Biochemist: The target is the SUKH-3 immunity protein of an actinomycete toxin-antitoxin system, possibly just one domain of it.

Its sequence is: MTRAAATGYDGLSSRQPPESELRAFLRDCFALGDEELFVGHADRVTEALAAIPADARFAAFCTYREVSGHFAMAFDVGIEGRLAERVGRREFAVRLAACFATYVLYGDTEPPGLWSLIRPDGSHLLAALHEDDDRYLLDVVTAPLPDKPGVRVDESLWQVH

The starting minibinder, 84 residues long, is: SKLEELREGGNYTKEEVVELFEEIIEEVEEALENGILPRELAEDMIEIAKVLLELAKEGMILEKYAVRVLIEQYETIEEYRRRR

Predicted starting complex, target first:
Amino acid sequence: MTRAAATGYDGLSSRQPPESELRAFLRDCFALGDEELFVGHADRVTEALAAIPADARFAAFCTYREVSGHFAMAFDVGIEGRLAERVGRREFAVRLAACFATYVLYGDTEPPGLWSLIRPDGSHLLAALHEDDDRYLLDVVTAPLPDKPGVRVDESLWQVH
Amino acid sequence: SKLEELREGGNYTKEEVVELFEEIIEEVEEALENGILPRELAEDMIEIAKVLLELAKEGMILEKYAVRVLIEQYETIEEYRRRR
Repeated sequence: MTRAAATGYDGLSSRQPPESELRAFLRDCFALGDEELFVGHADRVTEALAAIPADARFAAFCTYREVSGHFAMAFDVGIEGRLAERVGRREFAVRLAACFATYVLYGDTEPPGLWSLIRPDGSHLLAALHEDDDRYLLDVVTAPLPDKPGVRVDESLWQVH
Repeated sequence: SKLEELREGGNYTKEEVVELFEEIIEEVEEALENGILPRELAEDMIEIAKVLLELAKEGMILEKYAVRVLIEQYETIEEYRRRR
């Protein structure tokens, strides 16, 4: 069997959990030992690595940063291919959304220009996103969001998917 | 300068990031030998660069975050060079 290449799971979350909770989630989700997982703020990677042994090897490498608008956190998780084979991108987003009762937005390559939006209950919507610097706003979604009534709904986005 | 180039550069490939980390390790070692950097700081910078070099080779870190660390290391070298 060919080993799967390492990959990155990046996206946005409508809530920002404490780093210790994000770390616990990632450890449990990927079944990792503490030494196999890095979690740190994107602007403080150098400082965080200074406290870690020089021979550290990570199976997962997570950075996060604050954003604004309808989302509070941007995340990026580099993972070894063996982890991606066990937990795919959508399953990861579903678990993240459930764990923190948050919306999770992530992009895939189809269709271009649309994003996947996972609600806390695990349901999958399509979304159009407006981005201006670090401000992210849901422009259109394929089903109503009760806690975001100003977001337009257009079920026809599924027709281009 | 290398620092200005990194700040203005576009997207870097994995291979380019790996090469940049190999280069910064040499630059920090030279700065240590020339008395520009304190030993403890230079050793910490090299350790961090080696960890990130391996992460970059494995595709575990987005190139843009890796380049941000490179920028920080070049900024550190330039800061200490100005102190001389």

What is the site like?

Structural biologist: The target offers a helix carrying Val45, Thr46, Leu49 and Ala50, a loop with Phe58, and strands bearing Phe61 and Asp76. Every structure and outcome we discuss is computed, and none is measured.

Biochemist: In the first round, does Leu62Phe reduce the binder's affinity?

Structural biologist: Yes, predicted affinity falls. Leu62, in a binder loop, rests against target Asp76. The bulkier ring may fit poorly, but the variant has no reliable pose to show it.

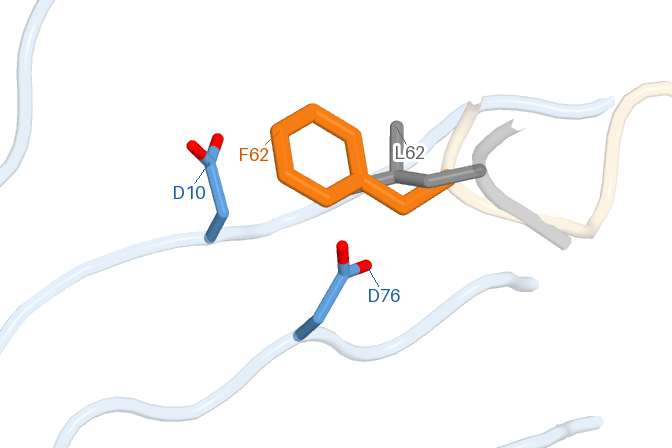
Leu62Phe, with the old side chain gray, the new one orange, and target Asp10 and Asp76 blue. Each close-up shows one of several predicted models, with close polar atoms joined by dashes; a bond that most other predictions lack is treated as absent in the text.

Biochemist: Does Ile61Tyr, next door, enhance binding?

Structural biologist: No, it reduces predicted binding. Isoleucine makes a nonpolar contact with target Phe61. Tyrosine is larger and more polar, though where it would settle is uncertain.

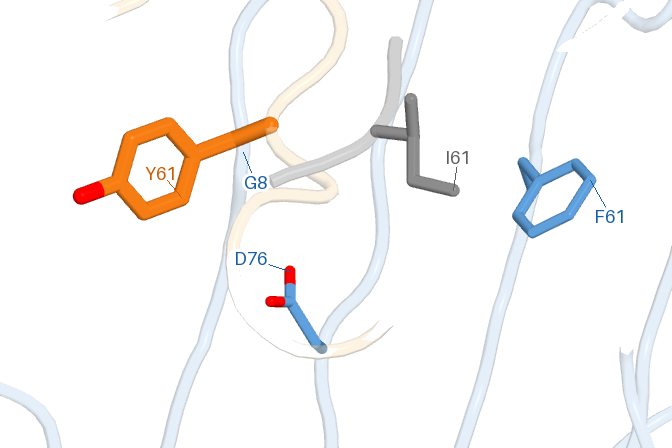
Ile61Tyr with target Gly8, Phe61 and Asp76.

Biochemist: Is Leu55Phe likely to make the binder stickier?

Structural biologist: No, it is predicted to be less sticky. Leu55, on the binder's third helix, meets target Phe58 and Phe61. Another ring might crowd them, but no dependable pose emerges.

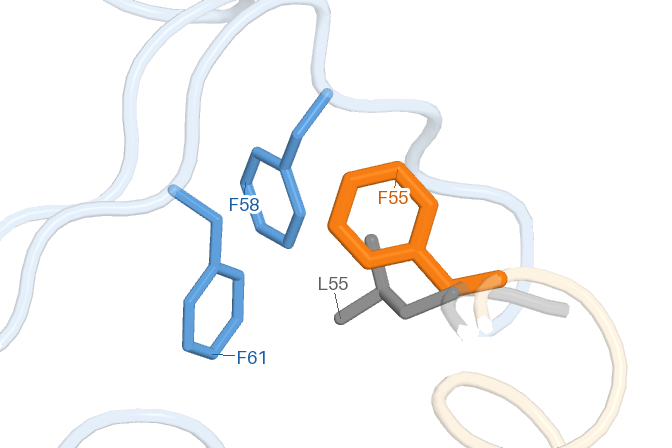
Leu55Phe with target Phe58 and Phe61.

Biochemist: With Ile48Met, would the binder hold on more firmly?

Structural biologist: No, less firmly, as modelled. Ile48, on that same helix, lies against target Thr46, Leu49 and Ala50. Methionine may be too long, although its contacts cannot be assigned.

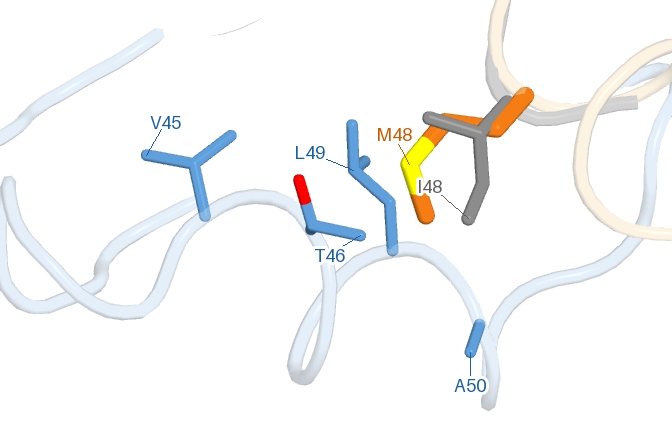
Ile48Met laid onto the earlier design's pose, with target Val45, Thr46, Leu49 and Ala50.

Biochemist: Does Ile48His reduce affinity?

Structural biologist: Yes, computed affinity drops. The placement is again uncertain, but a bulky polar ring plausibly suits this largely nonpolar patch poorly.

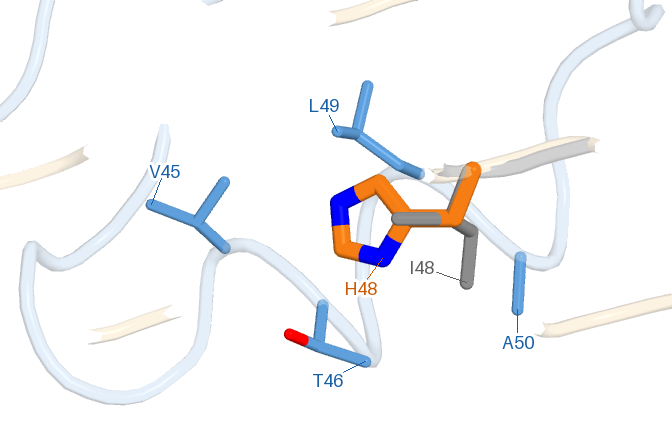
Ile48His laid onto the earlier design's pose, with target Val45, Thr46, Leu49 and Ala50.

Biochemist: Does Ile48Thr enhance binding?

Structural biologist: No, predicted binding weakens, with no trustworthy pose. Threonine is smaller, but keeps isoleucine's branching near the backbone and adds a hydroxyl that may be costly to bury.

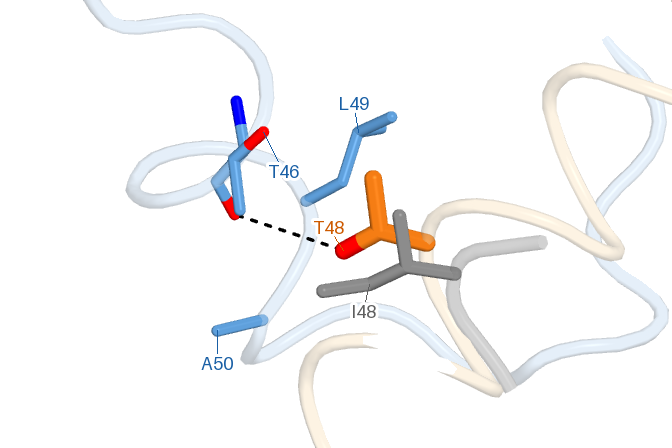
Ile48Thr with target Thr46, Leu49 and Ala50.

Biochemist: Is Val69Glu likely to make it stickier?

Structural biologist: No, less sticky, by prediction. Val69, on the binder's fourth helix, touches target Val45. The variant cannot be placed with confidence, but a charge is probably unwelcome at that greasy contact.

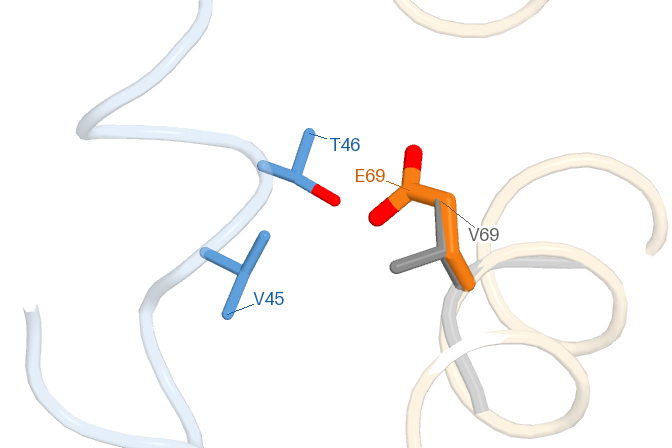
Val69Glu laid onto the earlier design's pose, with target Val45 and Thr46.

Biochemist: Would Glu47Lys give a firmer hold?

Structural biologist: Yes, the predicted hold is firmer. On the third helix, glutamate simply leans on target Ala54. Lysine keeps that contact, touches target Ala50, and hydrogen-bonds to the target backbone at Ala50 and Ile52. Its amine can donate to carbonyls, as glutamate cannot, which probably explains the gain. This variant replaces the start as the template, the design that later swaps are made on and compared with.

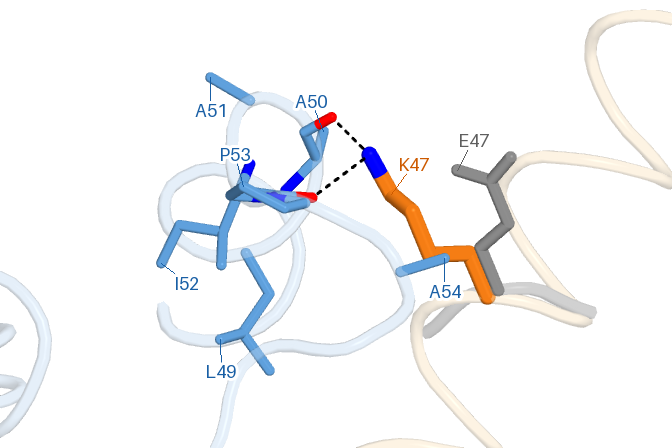
Glu47Lys with target residues Leu49 through Ala54.

Biochemist: Does Ile48Ala reduce the template's affinity?

Structural biologist: No, predicted affinity rises greatly. Alanine still touches target Thr46 and Leu49, though no longer Ala50. Meanwhile binder Asp44, Val51 and Leu52 gain contacts with target Ala50, Leu49 and Val45, respectively. I infer that a tiny nonpolar side chain lets the helices nestle together, which would fit the methionine, histidine and threonine results, although those variants lack Lys47. Ala48 joins the template.

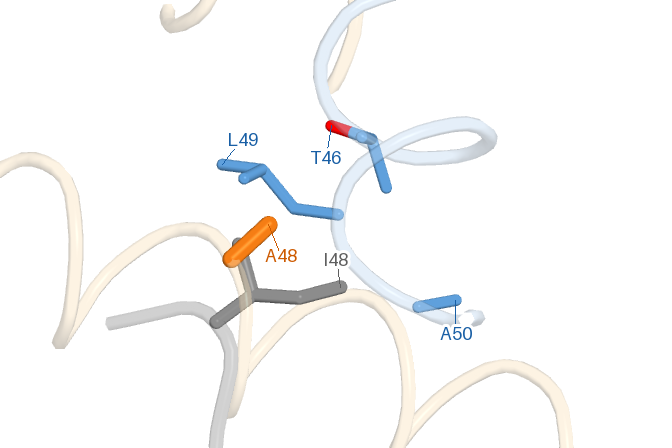
Ile48Ala with target Thr46, Leu49 and Ala50.

Biochemist: Does Tyr80Ala enhance binding?

Structural biologist: No, predicted binding is essentially unaltered. Neither side chain at this fourth-helix position keeps in contact with the target. The template retains tyrosine.

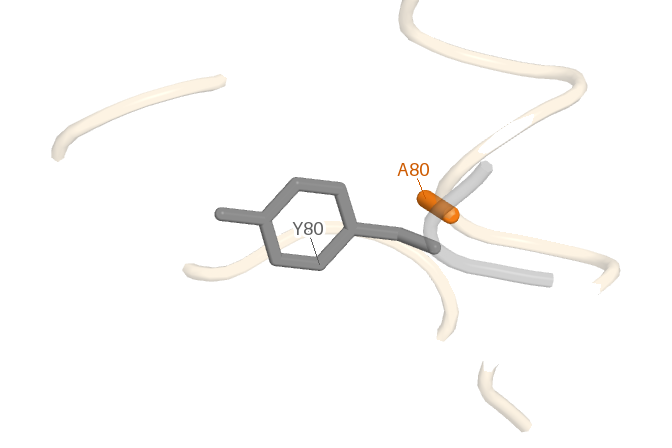
Tyr80Ala, with no target residue near enough to draw.

Biochemist: Is Arg68Trp likely to make the binder stickier?

Structural biologist: No, it is modelled as far less sticky. Arg68, on the fourth helix, forms a salt bridge with target Asp43, despite the like charge of target Arg65 nearby. Tryptophan trades that bridge for contact with target Ala42. Binder Tyr65 changes partners, Val69 leaves target Val45, and the backbone of binder Leu62 loses its hydrogen bond to target Asp76, so the cost may go beyond charge.

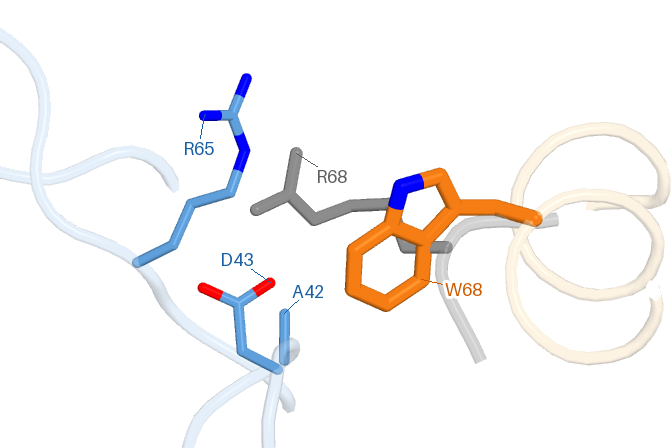
Arg68Trp with target Ala42, Asp43 and Arg65.

Biochemist: With Glu58Lys, would it hold more firmly?

Structural biologist: No, about as firmly as before, by prediction. Either residue on the third helix only grazes target Ala6. Some contacts shift elsewhere without evident net effect, and the template stays.

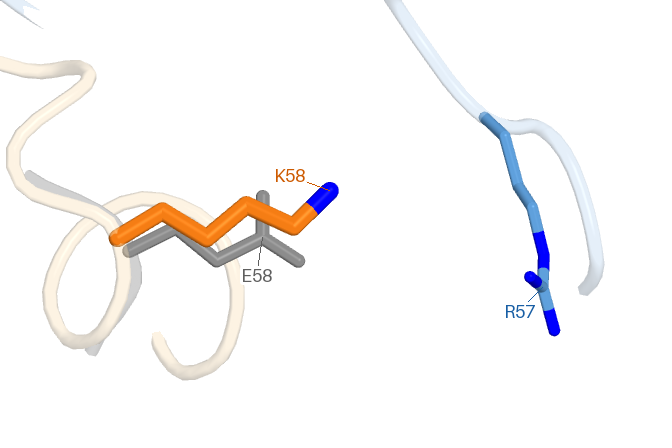
Glu58Lys with target Arg57.

Biochemist: Does Met60Thr reduce affinity?

Structural biologist: Yes, computed affinity falls sharply. From the binder's loop, Met60 reaches among target Ala6, Ala59, Ala60, Gly78, Ile79 and Glu80. Threonine retains only Glu80, and binder Val51 and Leu52 part from target Leu49 and Val45. Methionine's long, flexible, nonpolar chain seems to act as an anchor.

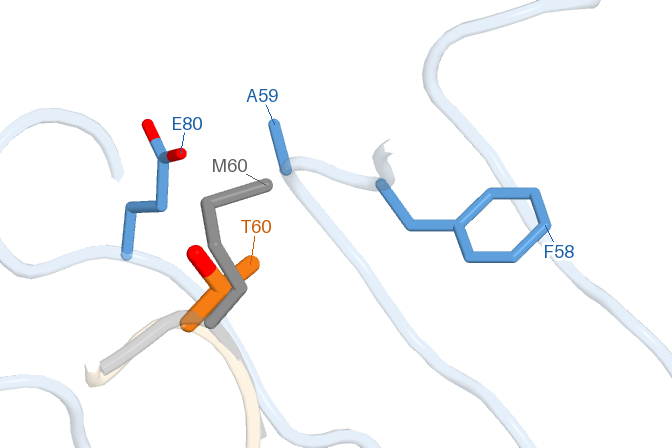
Met60Thr, with the old binder laid onto the new pose, beside target Phe58, Ala59 and Glu80.

Biochemist: Does Met60Gly enhance binding?

Structural biologist: No, it greatly reduces predicted binding. Glycine makes no lasting target contact, and the binder shifts. New salt bridges, from binder Lys64 to target Asp10 and binder Arg68 to target Asp76, apparently cannot replace the lost packing.

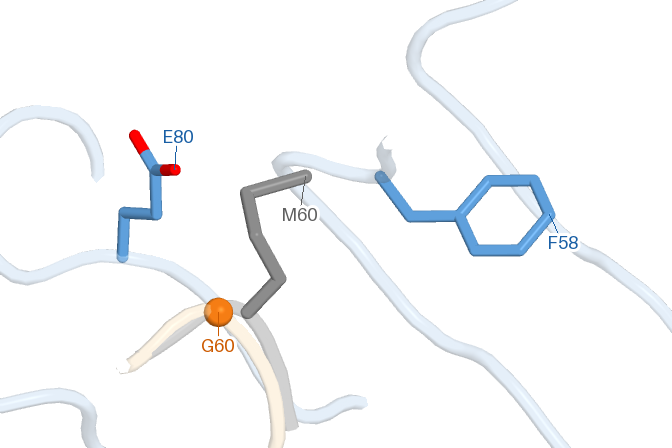
Met60Gly, with the old binder laid onto the new pose, beside target Phe58 and Glu80.

Biochemist: Is Val51Arg likely to make it stickier?

Structural biologist: Yes, it is predicted to be stickier. Valine, on the third helix, touches target Leu49. Arginine preserves that, reaches target Phe58 and hydrogen-bonds to the backbone of target Ala56. Its hydrocarbon stem probably supplies packing while its tip finds a carbonyl. The template takes Arg51.

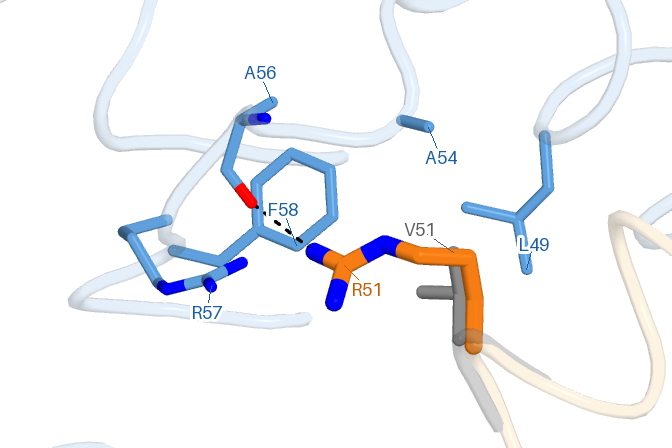
Val51Arg with target Leu49, Ala54, Ala56, Arg57 and Phe58.

Biochemist: Would Ile61His give a firmer hold?

Structural biologist: No, the modelled hold is much weaker. Isoleucine sits against target Phe61, whereas histidine lies by target Thr7 and Gly8. Its binder neighbours also lose contacts, Met60 with target Ala6 and Ala60, and Leu62 with target Asp10. Together with the tyrosine round, this suggests that an aliphatic side chain suits the spot better than a polar ring.

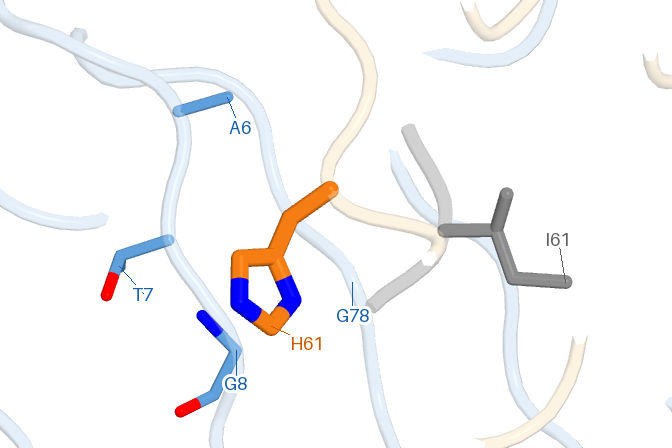
Ile61His, with the old binder laid onto the new pose, beside target Ala6, Thr7, Gly8 and Gly78.

Biochemist: Does Tyr65Leu reduce affinity?

Structural biologist: No, predicted affinity increases. Tyrosine, on the fourth helix, contacts target Ala42 and Asp76. Leucine keeps Ala42 and exchanges Asp76 for target Phe61 and Thr63, while binder Leu55 gains target Phe58. Better nonpolar packing seems to outweigh losing the hydrogen bond from binder Leu62's backbone to target Asp76. Leu65 enters the template.

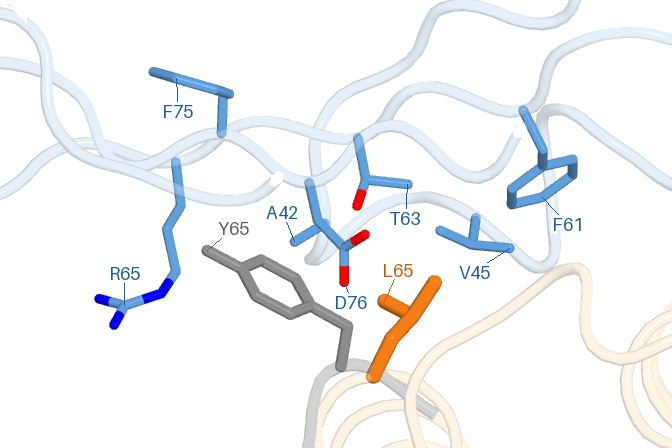
Tyr65Leu with target residues including Ala42, Phe61, Thr63 and Asp76.

Biochemist: Does Leu62His enhance binding?

Structural biologist: No, predicted binding is about the same. Leucine touches target Asp10 and Asp76, and histidine keeps only Asp76. The contacts don't explain why this ring is tolerated when phenylalanine, in the starting design, is not. Leucine stays.

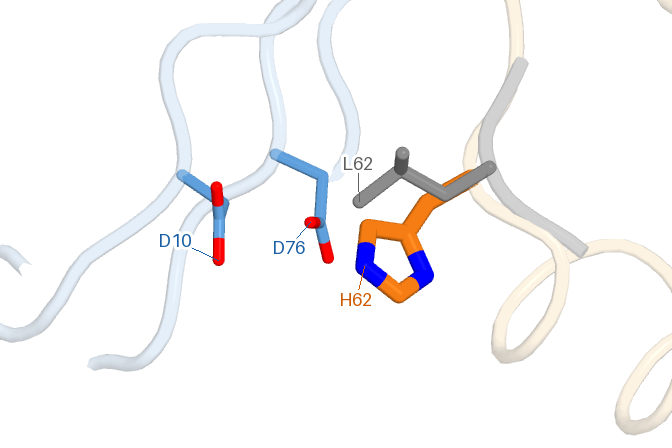
Leu62His with target Asp10 and Asp76.

Biochemist: Which design comes out best overall?

Structural biologist: The one combining Glu47Lys, Ile48Ala, Val51Arg and Tyr65Leu. It is predicted to bind far better than the start, and its interface is confidently modelled.

Its sequence is: SKLEELREGGNYTKEEVVELFEEIIEEVEEALENGILPRELAEDMIKAAKRLLELAKEGMILEKLAVRVLIEQYETIEEYRRRR

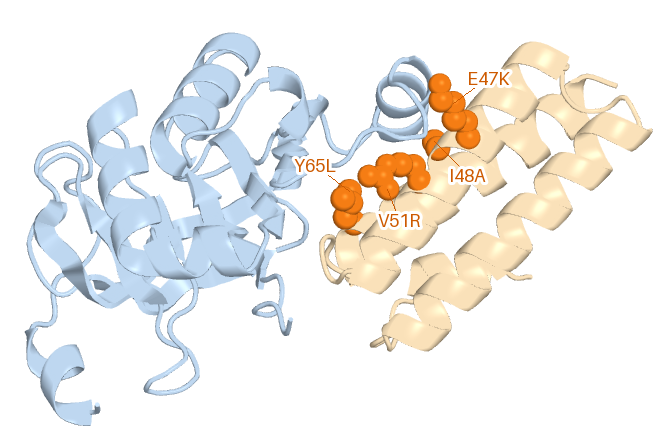
The final complex, with the target pale blue, the binder pale orange, and side chains that differ from the start as orange spheres.

Biochemist: So what does this target want from a binder?

Structural biologist: Along the binder's third helix, the predictions favor tiny, nonpolar Ala48 against the target helix, flanked by long hydrogen-bond donors, Lys47 and Arg51, that reach the target backbone. Binder Leu52 covers target Val45 and Leu49. Aliphatic side chains at binder positions 55, 61 and 65 gather around target Phe61, with long, flexible Met60 anchoring the binder's loop. On the fourth helix, Arg68 pairs with target Asp43 and Val69 meets target Val45, while binder Glu72 and Gln73, neither varied here, hydrogen-bond to target Thr46.

The predictions argue against bulk or polarity at binder position 48, rings at 55 or 61, a short side chain at 60, tryptophan at 68 and a negative charge at 69. Phenylalanine at 62 is also disfavored, at least in the starting design.